# Fitting an antibody to a YidB family protein

How can antibody loops cover an oily surface while accommodating the charges around it? This site on a Bradyrhizobium YidB family protein mixes helical phenylalanines and leucines with arginine, lysine and aspartate.

Target sequence: MRPFDNFGNVFIGLAGQVAASGLPELLGAALKRSSIGNLQTVVDRLSSSGFADRVFSWADNQSKPSISPGEVAEALGPENVASLADSLGVPKESALNLLADKLPTAVGEATKHGEITVHRVRAAG

Starting antibody Fv: VH: EVQLLESGGGLVQPGGSLRLTCATSGFSFDISVLSWVRQAPGKGLEWVSSYFMLLLKSYYADSVKGRFTISRDNSKSTLSLHMNSLRAEDSALYFCAKHIPVDIESLAIDSWGQGTLVTVSS VL: DIQMTQSPSTLSASVGDRVTITCRASQSIDSYLAWYQQKPGKAPKLLIYTASTLQSGVPSRFSGSGSGTEFTLTISSLQPDDFATYYCQHSYNPLFTFGQGTKVEIK

Numbering runs sequentially along each chain, without an antibody numbering scheme. All structures and outcomes here are computed, and no binding has been measured.

## 1. Heavy-chain 52 and 107, light-chain 30

What follows from heavy-chain F to M at position 52 and L to F at 107, plus light-chain D to N at 30?

Result: Predicted binding is weaker than at the start. Both original heavy-chain residues pack against target F4, while light-chain D30 has no consistent contact. The candidate has no reliable pose, so the cause stays open.

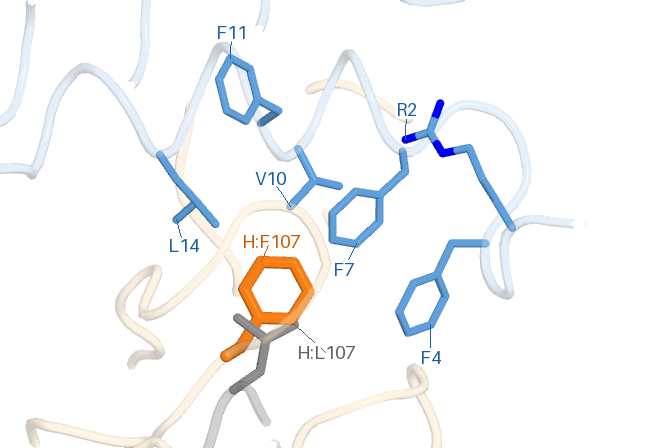
Heavy-chain L to F at position 107 near target F4, F7 and F11, with the old side chain gray, the new orange and target residues blue. These views use one predicted model apiece and draw its polar contacts as dashes; the text goes by what most predictions agree on, which may be fewer bonds.

## 2. Heavy-chain 30 and 31, light-chain 30

What about D to S at position 30 in both chains, with heavy-chain I to L at 31?

Result: Predicted affinity falls. In the starting design, heavy-chain D30 forms a salt bridge with target K102 and hydrogen-bonds to T105, while heavy-chain I31 meets target L23 and L26. Disturbing either could matter, but the new pose is uncertain.

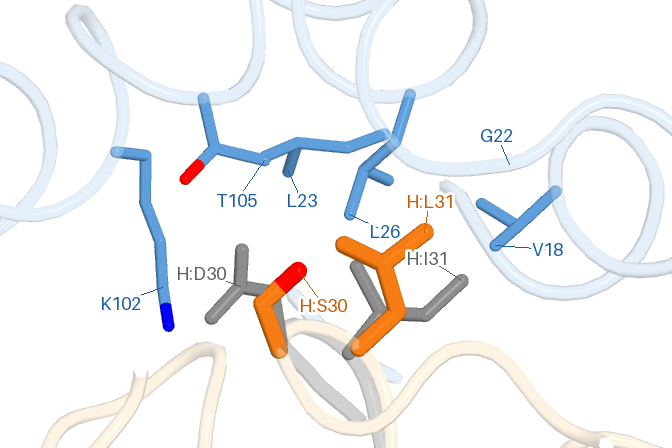
Heavy-chain D to S at position 30 and I to L at 31, overlaid on the earlier pose near target L23, L26 and K102.

## 3. Heavy-chain 54 and 57, light-chain 93

How do heavy-chain L to M at position 54 and K to I at 57 fare with light-chain N to T at 93?

Result: Predicted binding is much stronger, making this the running best. Heavy-chain residue 54 trades target L26 and L98 for F11, L23 and L26, perhaps because flexible methionine fits between them. Heavy-chain I57 gives up the salt bridge to target D5, and light-chain T93 settles against target P3. No mutation earns sole credit.

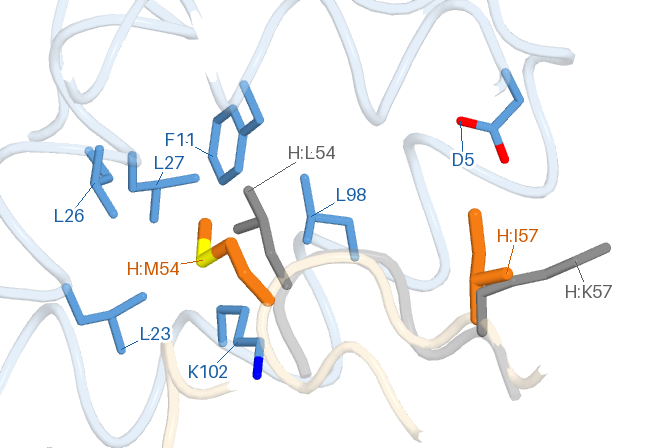
Heavy-chain L to M at position 54 and K to I at 57, with target D5, F11, L23 and L26.

## 4. Light-chain 91

What does light-chain S to H at position 91 do?

Result: It is predicted to destabilize the complex greatly. S91 makes a backbone hydrogen bond with target R2. A bulky ring may crowd that approach, though no dependable pose confirms this.

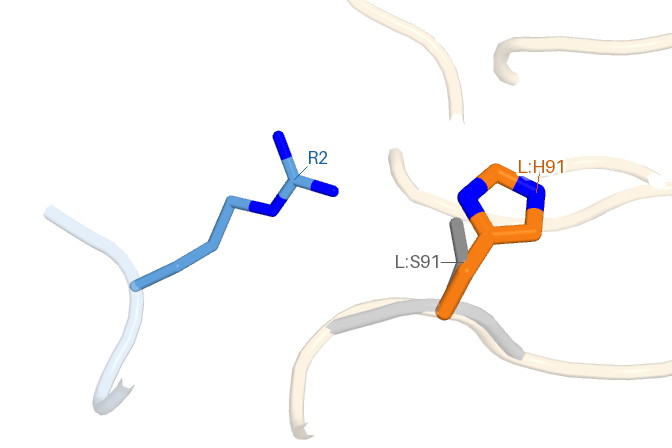
Light-chain S to H at position 91, overlaid on the earlier pose beside target R2.

## 5. Heavy-chain 30, 31 and 54

How does the heavy chain respond to D to S at position 30, I to L at 31 and M to L at 54?

Result: Predicted affinity falls sharply. All the replaced residues touch target L23, so a shared hydrophobic patch may be disrupted. The candidate's placement is unresolved.

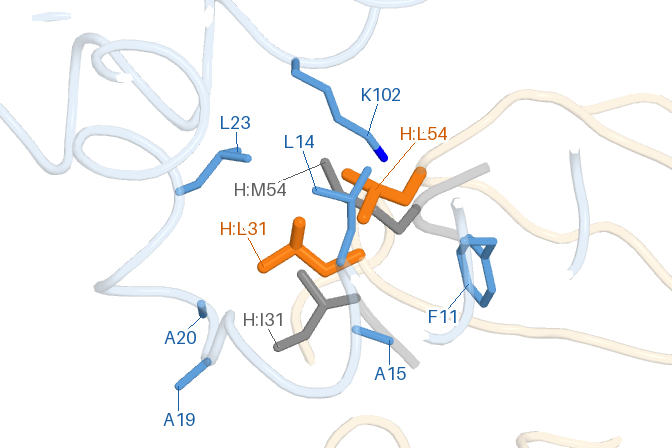
Heavy-chain I to L at position 31 and M to L at 54, near target F11, A15 and L23.

## 6. Heavy-chain 30

What happens with heavy-chain D to L at position 30?

Result: Predicted affinity rises, and this becomes the running best. D30 has already lost its salt bridge in the preceding best. Leucine retains contact with target L23 and the backbone hydrogen bond to K102, and adds packing against T105, suggesting nonpolar bulk suits this spot. Elsewhere, heavy-chain N74 gains a hydrogen bond to target D101, heavy-chain E105 reaches target I12, and heavy-chain R72 no longer sits near like-charged target K102.

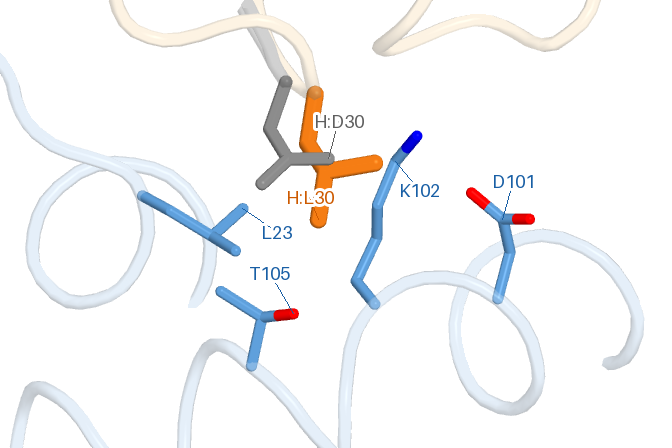
Heavy-chain D to L at position 30, with target L23, D101, K102 and T105.

## 7. Heavy-chain 31

How does heavy-chain I to T at position 31 compare?

Result: Predicted binding is far weaker. I31 lies against target G22, L23 and L26. Smaller, polar threonine probably suits those leucines poorly, although its pose is uncertain.

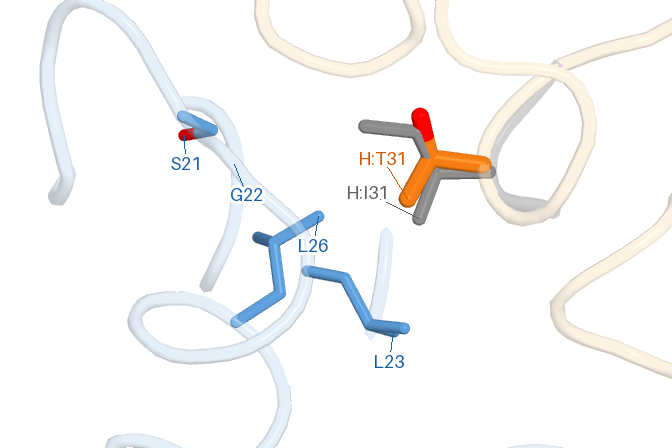
Heavy-chain I to T at position 31, overlaid on the earlier pose near target G22, L23 and L26.

## 8. Light-chain 92

What is the effect of light-chain Y to P at position 92?

Result: A large fall in affinity is predicted. Tyrosine covers target R2 and P3, whereas proline reaches only P3. The antibody shifts, losing the hydrogen bonds from heavy-chain Y59 to target D5 and heavy-chain E105 to target R2. New packing against target L98 and I12 apparently cannot compensate.

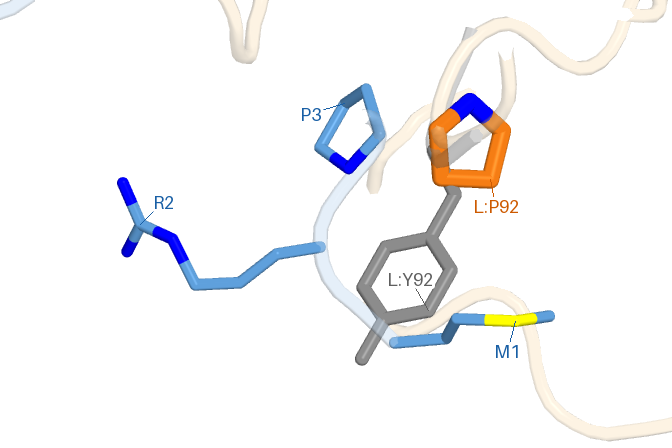
Light-chain Y to P at position 92, with target M1, R2 and P3.

## 9. Heavy-chain 56 and 59, light-chain 93

What comes of heavy-chain L to P at position 56 and Y to D at 59, with light-chain T to I at 93?

Result: The combination is predicted to destabilize the complex severely, and no clear pose emerges. Proline may distort the loop where heavy-chain L56 meets target N97 and D101. Aspartate could repel target D5, the hydrogen-bond partner of heavy-chain Y59. Light-chain T93 only grazes target P3 and F4.

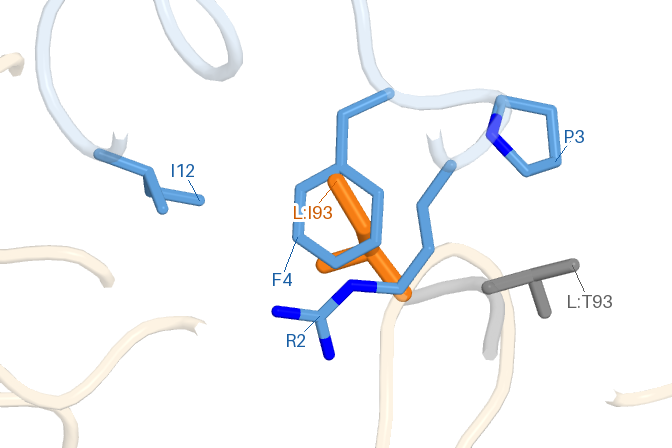
Light-chain T to I at position 93, overlaid on the earlier pose near target R2, P3 and F4.

## 10. Heavy-chain 56

And heavy-chain L to F at position 56?

Result: Predicted binding is much weaker. The ring may not fit where leucine rests against target N97 and D101, but the model cannot place this candidate with confidence.

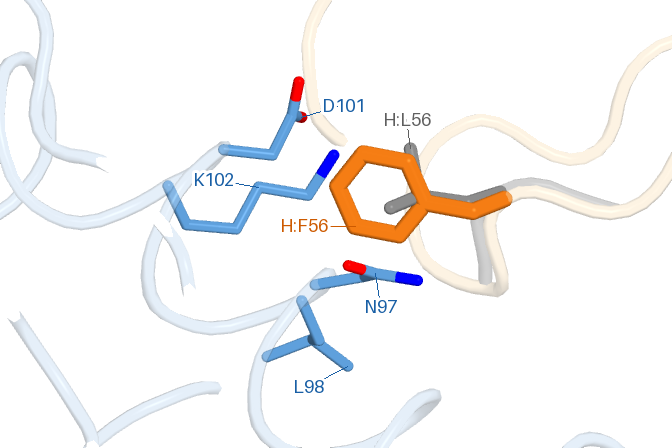
Heavy-chain L to F at position 56, overlaid on the earlier pose near target N97, L98 and D101.

## 11. Heavy-chain 52 and 57, light-chain 92

How do heavy-chain F to Y at position 52 and I to L at 57 combine with light-chain Y to K at 92?

Result: Predicted affinity falls steeply, with no trustworthy pose. Heavy-chain F52 contacts target F4, while heavy-chain I57 only brushes target D5 and F7. Light-chain K92 would put positive charge beside target R2, one possible cause among several.

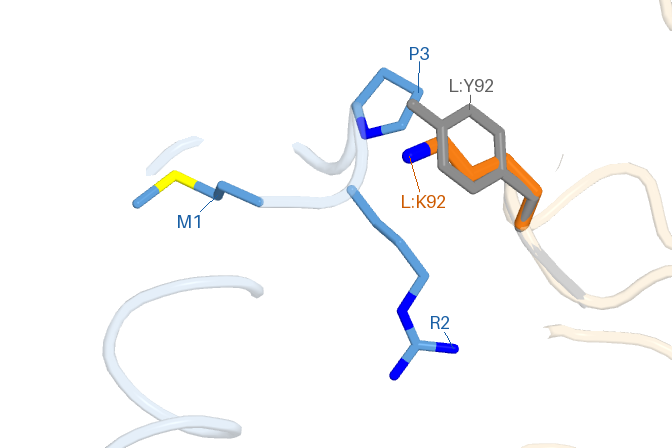
Light-chain Y to K at position 92, overlaid on the earlier pose near target M1, R2 and P3.

## 12. Heavy-chain 53

What does heavy-chain M to L at position 53 change?

Result: Predicted binding becomes far weaker, and the pose is uncertain. M53 makes a backbone hydrogen bond with target K102, which leucine could in principle keep, so the contacts do not explain this loss.

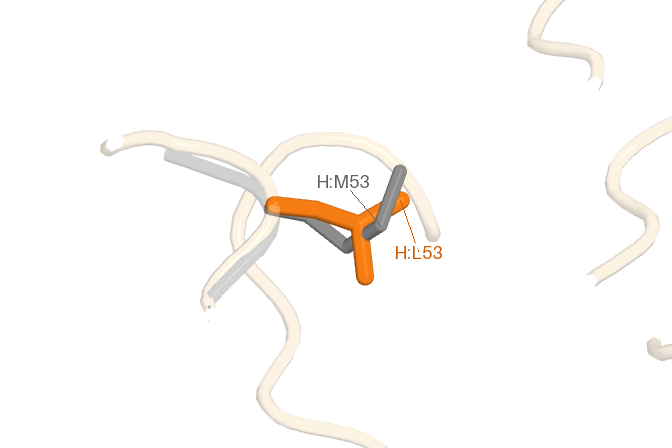
Heavy-chain M to L at position 53, overlaid on the earlier pose, with no target residue close enough to draw.

## 13. Heavy-chain 31, 54 and 55

What follows from heavy-chain I to L at position 31, M to L at 54 and L to K at 55?

Result: Predicted affinity drops greatly. L55 sits against target F7, G8 and F11, where burying a charge would probably be costly. The other mutations alter the residues touching target L23, and no settled pose separates their effects.

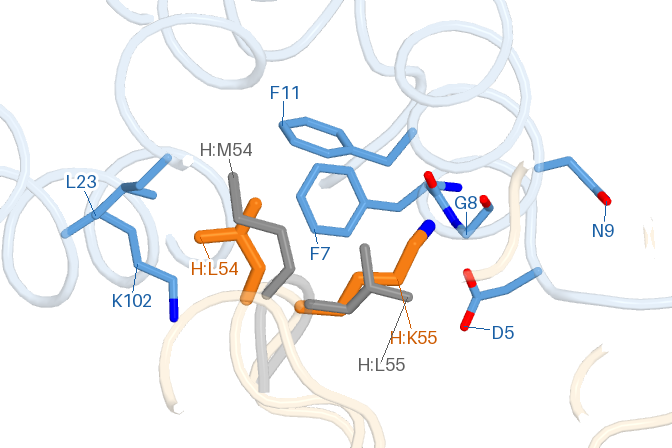
Heavy-chain M to L at position 54 and L to K at 55, overlaid on the earlier pose near target F7, F11 and L23.

## 14. Heavy-chain 55

How does heavy-chain L to I at position 55 fare?

Result: It is predicted to stabilize the complex and becomes the running best. Isoleucine keeps target F7 and F11 but leaves G8. Its earlier branching may fit the rings better, though the contacts alone do not explain the gain.

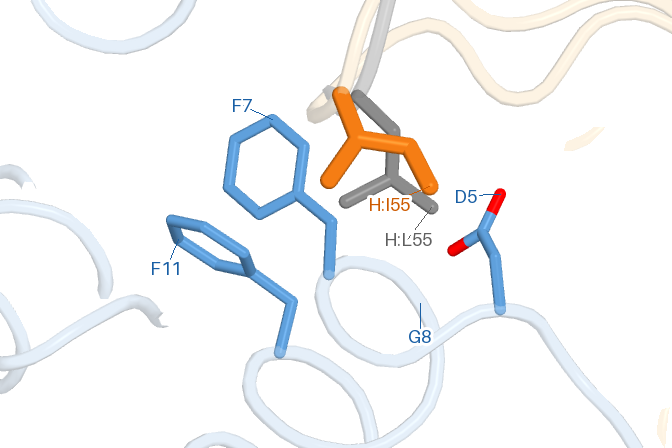
Heavy-chain L to I at position 55, with target F7, G8 and F11.

## What this target wants

The best design carries heavy-chain L30, M54, I55 and I57 and light-chain T93. Its modelled interface is confident, and its predicted binding is far stronger than at the start.

Final antibody Fv: VH: EVQLLESGGGLVQPGGSLRLTCATSGFSFLISVLSWVRQAPGKGLEWVSSYFMMILISYYADSVKGRFTISRDNSKSTLSLHMNSLRAEDSALYFCAKHIPVDIESLAIDSWGQGTLVTVSS VL: DIQMTQSPSTLSASVGDRVTITCRASQSIDSYLAWYQQKPGKAPKLLIYTASTLQSGVPSRFSGSGSGTEFTLTISSLQPDDFATYYCQHSYTPLFTFGQGTKVEIK

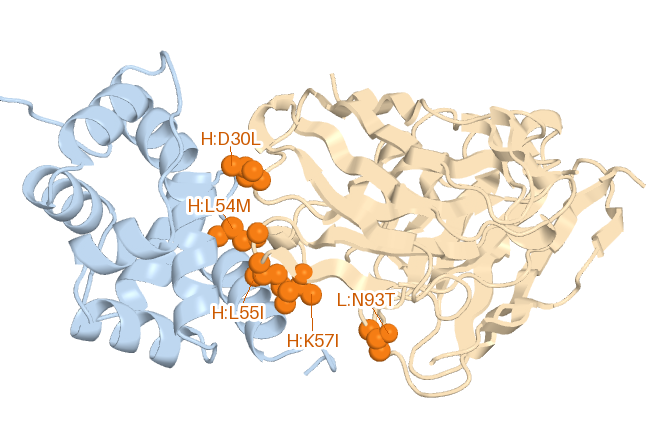
The final complex, with the target pale blue, the binder pale orange and side chains that differ from the start as orange spheres.

The predictions favor nonpolar heavy-chain L30, I31, M54 and I55 over the target patch of F7, F11, L23 and L26. Heavy-chain F52 and L107 and light-chain P94 cover target F4. Around target R2, the favored residues are small light-chain S91 and aromatic light-chain Y92, with a backbone hydrogen bond from heavy-chain E105. At the polar rim, heavy-chain Y59 bonds to target D5, and heavy-chain R72 and N74 engage target D101.

The predictions argue against threonine at heavy-chain 31, leucine at heavy-chain 53, phenylalanine at heavy-chain 56, histidine at light-chain 91 and proline at light-chain 92. Lysine beside the target's aromatic rings or R2 is also suspect, though tested only in combinations. Even between similar hydrophobic side chains, shape appears to matter.